# Mutations in a nanobody against a DUF1488 domain-containing protein

Our target is a DUF1488 domain-containing protein from Gammaproteobacteria: MEFEDAASWDDKFSGVKFAAKAAGKRYIFAVSRSALIDFFQTADTKEQAFLNFEENRSRFERLATRRVVEEKLPHDDGPIVITYLICIEYQL

Our starting binder is a nanobody, numbered sequentially rather than by an antibody scheme: QLQLVESGGGLVQAGGSMRLSCAASGTVDLFSMGWHRQAPGKQRELVAKIVRGNIEYDDSVKGRFTISRDNTKNTVYLQMNSLKVEDTAVYYCAAAILGEYVRRYWGQGTQVTVSS

A model of the two together, with the target as the first chain:
């Protein structure tokens, strides 16, 4: 998968969104604030959530790839959500 | 737009050393700077990264590679010691800016070739 360089905060979702392309299809991923904060046990702020994402971006990108491939997730059924439990299950 | 200029790549014998440099253009405060590499037939992978003073290394380079940053010059360095043939790859500088969102920028890459 070719990951896009921008990662943004979504206020309604309350988390970080990022995207990738594969075989002409665009996949959107969303990492929940609780995954970013509770999994890493850090201060509950937007800036800390971005720090946790940026420090671990390569690991989130690998996890996102695994989810799409192993679960055969579609590109057009809304954002693929990465929750605290998903981080545990996929051994982030 | 942020531009990253890499230097220092080339050919080196196994066991040797090499230093990579990457300078960011402009006066922006960089959220992170680091290095990734892509070996033939493999995905681009993290080598080392500095995020707000926190340093991470891939396990394969720990003890051999050292990342450092000169914040006054927006420049990141990768000192590579005890080089192995397996370290042969295109090395990419990466940097990120935090604004309304985090945006990552890449350099053009520099070839590092380690011969036995």

Every structure and binding outcome here is a computer prediction, not a measurement.

1. We begin with R104N, in the binder's CDR3. The arginine forms salt bridges with target D5 and E61, makes a backbone hydrogen bond with D5, and lies against target R57 despite their like charges. If the binder takes this mutation, it is predicted to bind far less strongly. The mutant has no reliable pose, so we can only infer that a short, neutral asparagine cannot replace the salt bridges. The starting design remains our best so far, the incumbent.

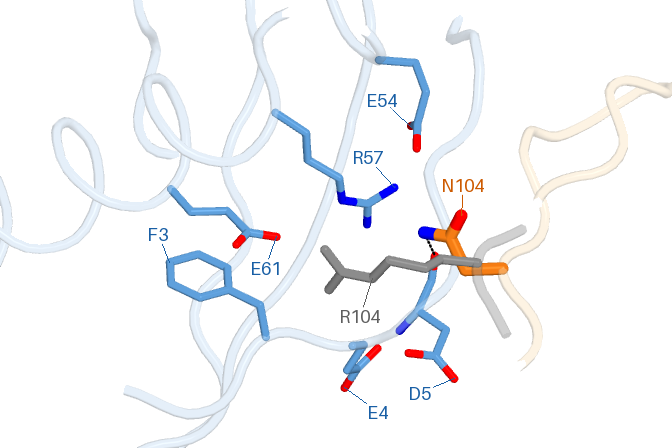
R104N, with the old side chain in gray, the new one in orange, and target residues including D5, R57 and E61 in blue. In every panel, a dashed line is a polar contact in that particular model; the discussion ignores those that don't recur across predictions.

2. E100R reverses a charge in CDR3, at a glutamate that only grazes target F50. Should the binder carry it, predicted affinity falls sharply, and no convincing complex emerges. That faint contact does not explain the loss. Perhaps the glutamate matters to the shape of the loop.

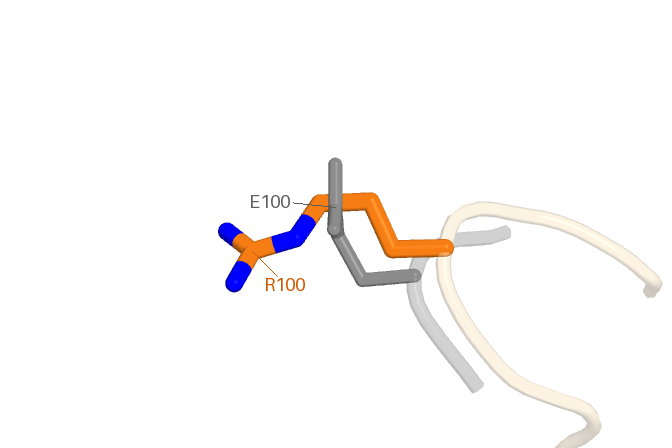
E100R laid onto the incumbent's pose, with no target residue near enough to draw.

3. R104T puts a small, branched, polar residue in place of the arginine that bridges target D5 and E61. In the prediction, this mutant falls far short of the incumbent. Its placement is uncertain, but threonine's hydroxyl probably offers neither the reach nor the charge to engage those two acids.

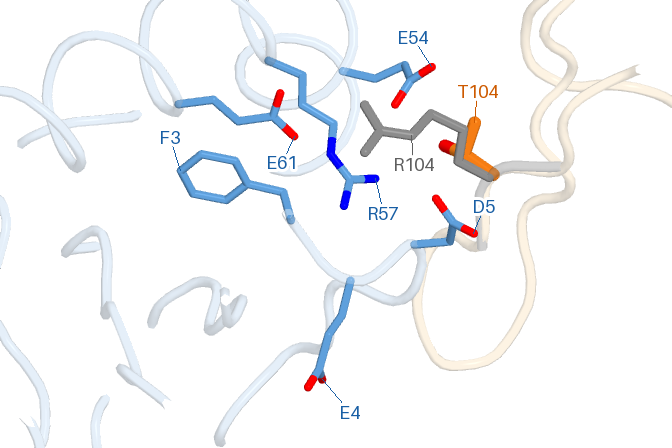
R104T laid onto the incumbent's pose, near target D5, R57 and E61.

4. R104E turns the same partner of target D5 and E61 from positive to negative. Once it is made, the modelled interaction is badly undermined, leaving no dependable pose. Glutamate gives up the salt bridges and may repel both acids, and the nearby positive charge of target R57 apparently does not compensate.

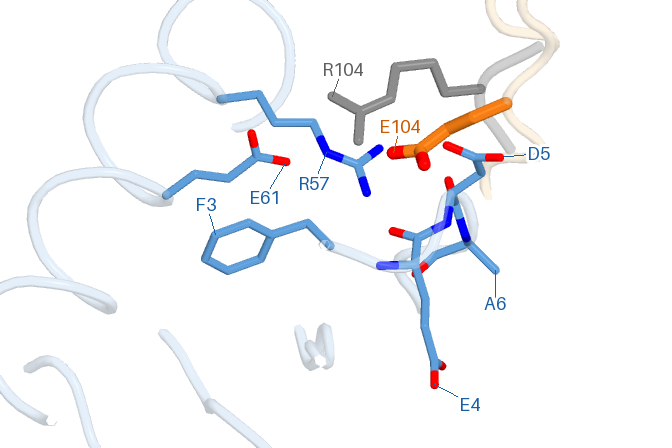
R104E laid onto the incumbent's pose, beside target D5, A6, R57 and E61.

5. We move to CDR2 for R52M, where the arginine rests against L51 on a target helix. The prediction flags a loss of affinity, and the mutant cannot be placed with confidence. Methionine ought to suit a leucine neighbor, so that contact alone gives no explanation. Arginine's charge may be useful near this acidic stretch of the target.

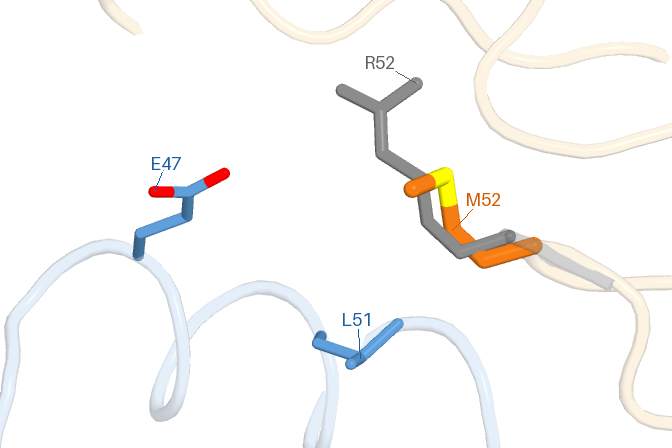
R52M, with target E47 and L51.

6. V102L lengthens a hydrophobic side chain in CDR3. The valine touches target F50, while its backbone hydrogen-bonds to that of A7 in a target strand. Modelling suggests that the binder gains a great deal of affinity. Leucine keeps both interactions and also packs against target A7, F53 and E54. Its extra reach probably fills space between strand and helix that valine leaves open. This mutant becomes the incumbent, and we carry V102L forward.

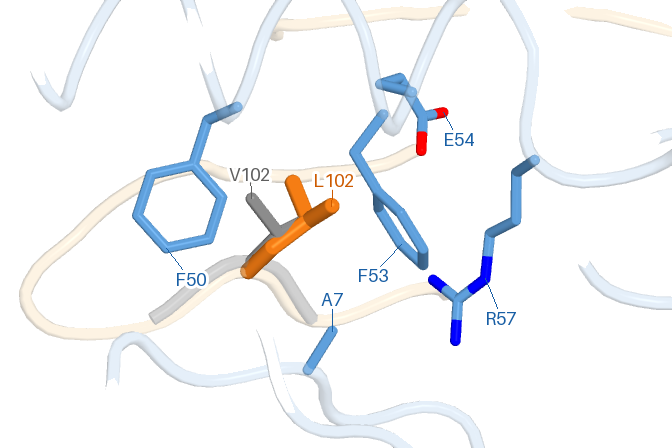
V102L among target A7, F50, F53, E54 and R57.

7. Next door in the binder, R103Y replaces an arginine that only brushes target D5. With this mutation, the binder is expected to bind much less strongly than the V102L incumbent. There is no trustworthy pose, and the old contact says little about why. The arginine might contribute longer-range attraction to the target's acids, or help arrange CDR3.

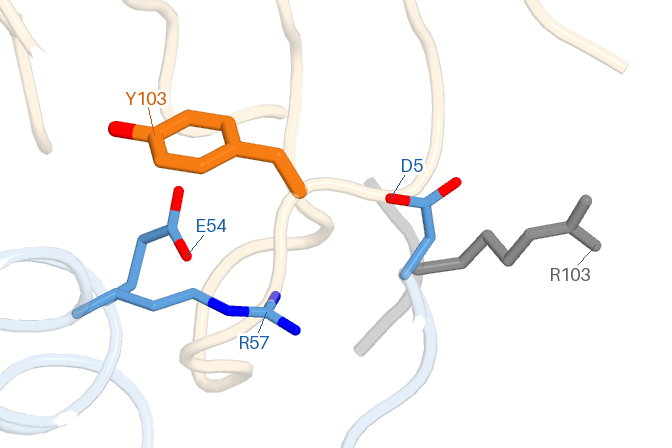
R103Y laid onto the incumbent's pose, with target D5, E54 and R57.

8. L98I exchanges a CDR3 leucine, which leans on target F50, for its isomer. Should the binder carry isoleucine here, its computed affinity drops steeply. Yet the new residue still contacts F50, so no lost partner accounts for the result. Isoleucine branches closer to the backbone, which may alter the fit against the ring or strain the loop.

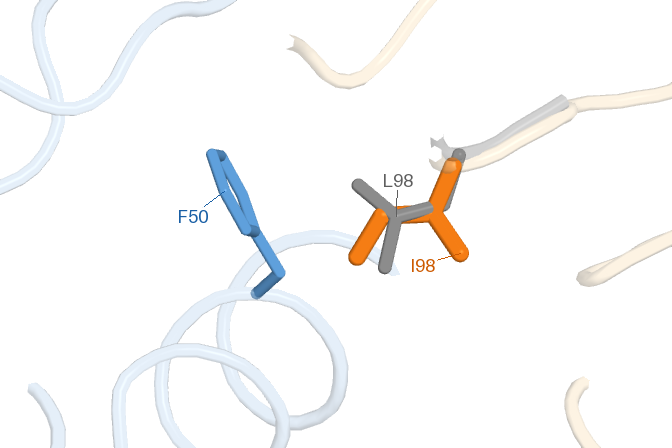
L98I beside target F50.

9. Y101I removes an aromatic ring from CDR3, where the tyrosine lies along target strand residues A6 and S8. Set against the incumbent, this mutant is predicted to do about equally well. Isoleucine keeps the contact with S8 and gives up the one with A6, suggesting that neither the ring nor its hydroxyl is essential. With no clear gain, we keep tyrosine.

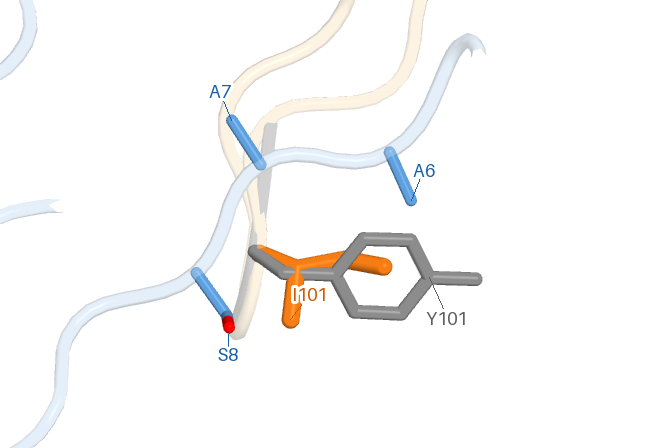
Y101I alongside target A6, A7 and S8.

10. A96R brings a long, positive side chain to the start of CDR3, where alanine just reaches target E54. Once this change is made, the predicted interaction is severely weakened, and no credible pose is found. An arginine near a glutamate sounds attractive, but a salt bridge needs room to form, and this position probably has little to spare.

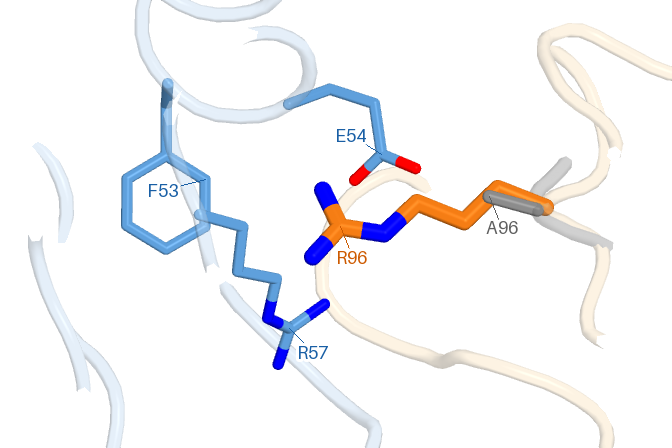
A96R laid onto the incumbent's pose, near target F53, E54 and R57.

11. V51L enlarges a CDR2 valine that sits against target E54 and E55. Here the calculation points to lower affinity. Leucine retains both neighbors and adds target L51, so the contacts alone do not explain the decline. The larger side chain may crowd a spot that valine already fits: touching more of the target need not mean fitting it better.

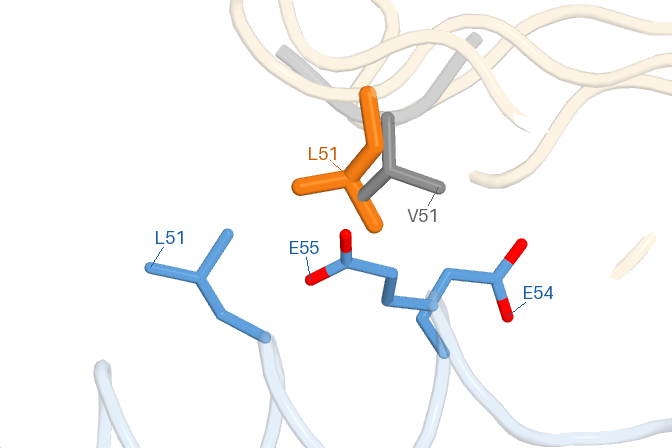
V51L with target L51, E54 and E55.

12. In CDR1, S32Y replaces a serine that nestles against target E54 and hydrogen-bonds to it. Modelling suggests a large loss of affinity, with no well-defined complex. Both residues carry a hydroxyl, but tyrosine holds it at the far end of a bulky ring. It likely overshoots the glutamate and obstructs the close approach that serine allows.

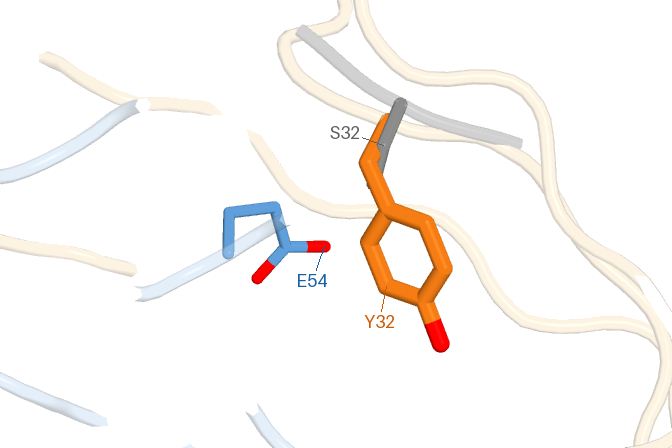
S32Y laid onto the incumbent's pose, next to target E54.

13. R104A trims the CDR3 arginine that pairs with target D5 and E61 down to a methyl group. If we make this mutation, predicted binding is far weaker. Alanine still touches D5 and keeps the backbone hydrogen bond, but the salt bridges and the packing against target R57 are gone. Together with the asparagine, threonine and glutamate mutants, this suggests that the position depends on a long, positive side chain, and that backbone pairing is not enough.

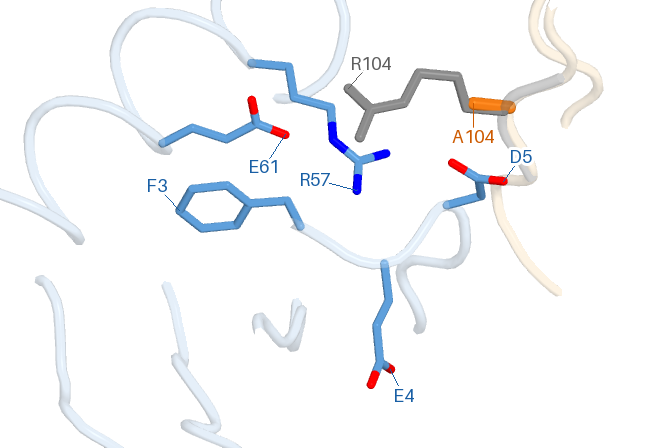
R104A with target F3, E4, D5, R57 and E61.

14. E56V changes a CDR2 glutamate that makes only glancing contact with target E55 and R59. Should the binder carry valine here, its affinity is predicted to rise. The valine settles against E55. The benefit may come from that packing, from removing a negative charge beside a target acid, or from both. The incumbent now carries V102L and E56V.

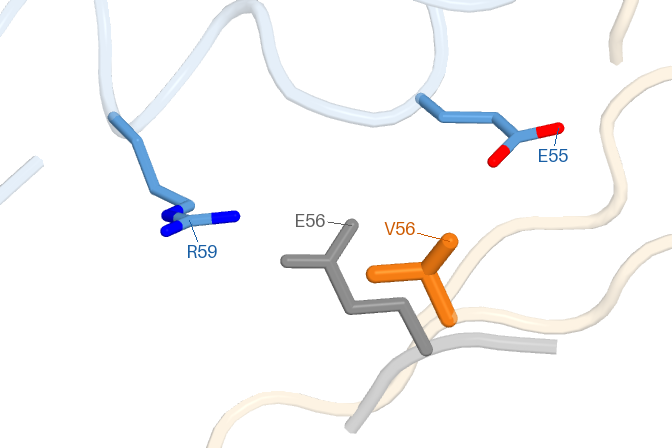
E56V beside target E55 and R59.

15. A96W places the largest side chain at the CDR3 alanine that skims target E54. In predicted binding, the mutant trails far behind the incumbent, and its pose is unresolved. Charged arginine and aromatic tryptophan both fare poorly here, so their shared bulk is the likeliest cause.

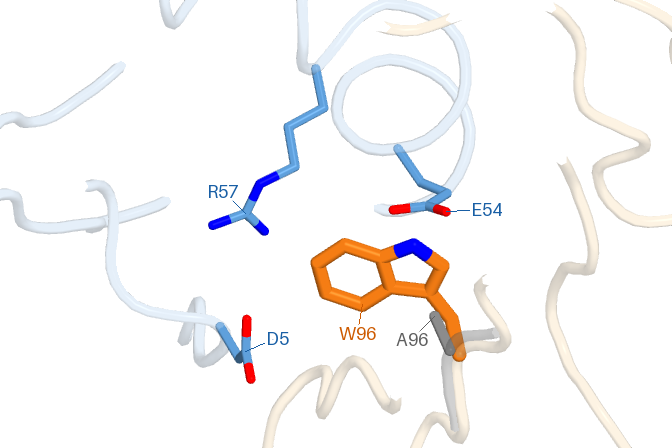
A96W with target D5, E54 and R57.

16. N54R alters the binder's CDR2 asparagine, which touches target E55 and hydrogen-bonds to it. Once it is made, the modelled interaction is preserved at about the incumbent's level. Arginine forms a salt bridge with the same glutamate, apparently trading one polar interaction for another of similar worth. The incumbent keeps its asparagine.

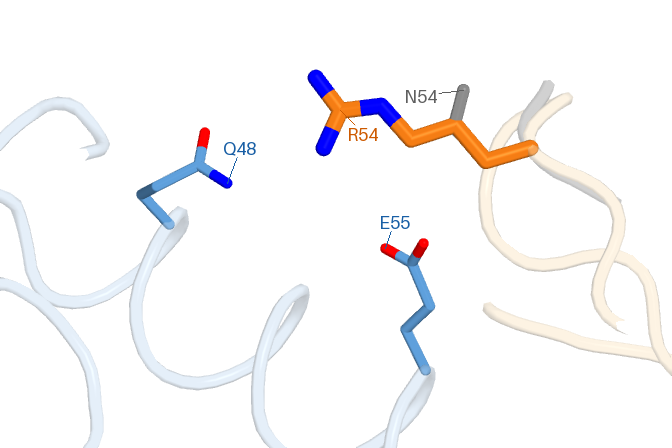
N54R with target Q48 and E55.

17. K49Y replaces a CDR2 lysine that holds target E54 through both a salt bridge and a hydrogen bond to its backbone. The prediction flags a major loss of affinity. Tyrosine finds no lasting contact with the target, the binder shifts, and its framework residue L46 loses contact with target S58. We can infer that the lysine helps position the nanobody as a whole.

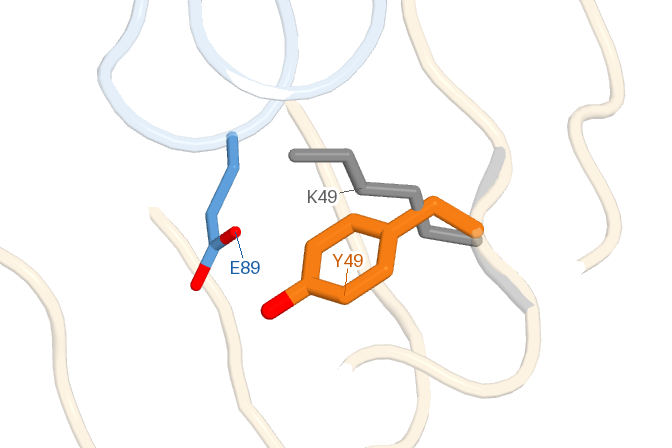
K49Y with the incumbent laid onto the mutant's pose, showing target E89.

The best design overall carries E56V and V102L, and is predicted to bind far better than the start, with a confidently modelled interface: QLQLVESGGGLVQAGGSMRLSCAASGTVDLFSMGWHRQAPGKQRELVAKIVRGNIVYDDSVKGRFTISRDNTKNTVYLQMNSLKVEDTAVYYCAAAILGEYLRRYWGQGTQVTVSS

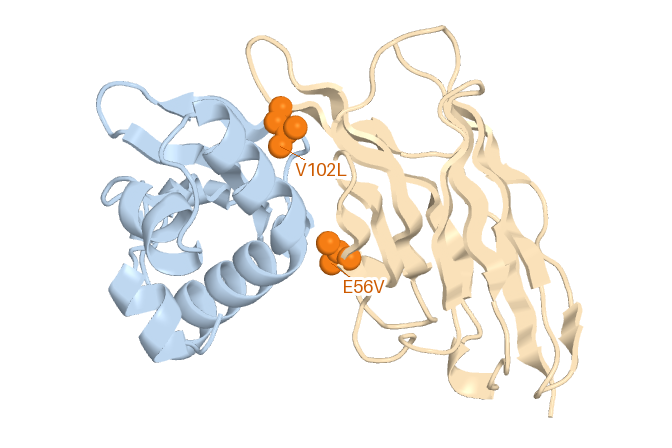
The whole final complex, with the target in pale blue, the binder in pale orange, and the E56V and V102L side chains as orange spheres.

So what does this target want from a binder? The predictions favor a CDR3 that pairs its backbone with target D5 and A7 while its side chains reach the helical surface alongside. That means arginine at binder position 104, spanning target D5 and E61, and leucine at binder position 102, packing among target A7, F50, F53 and E54. Binder position 98 also prefers leucine over isoleucine against target F50.

Around target E54, the predictions favor a close fit from the binder's K49, S32 and V51, which supply a positive charge, a small hydrogen-bond donor and compact packing. Beside target E55, they prefer valine to glutamate at binder position 56. There is some freedom at binder position 54, which accepts asparagine or arginine, and at 101, which accepts tyrosine or isoleucine. The binder's F31, L46 and W106 also contact the target, but their preferences are untested.

The predictions argue against adding bulk at binder positions 32, 51 and 96, and against giving up the salt bridges of its K49 and R104. They also favor keeping the binder's R52, E100 and R103: the one replacement tried at each lowers predicted binding, even though these residues make little contact with the target.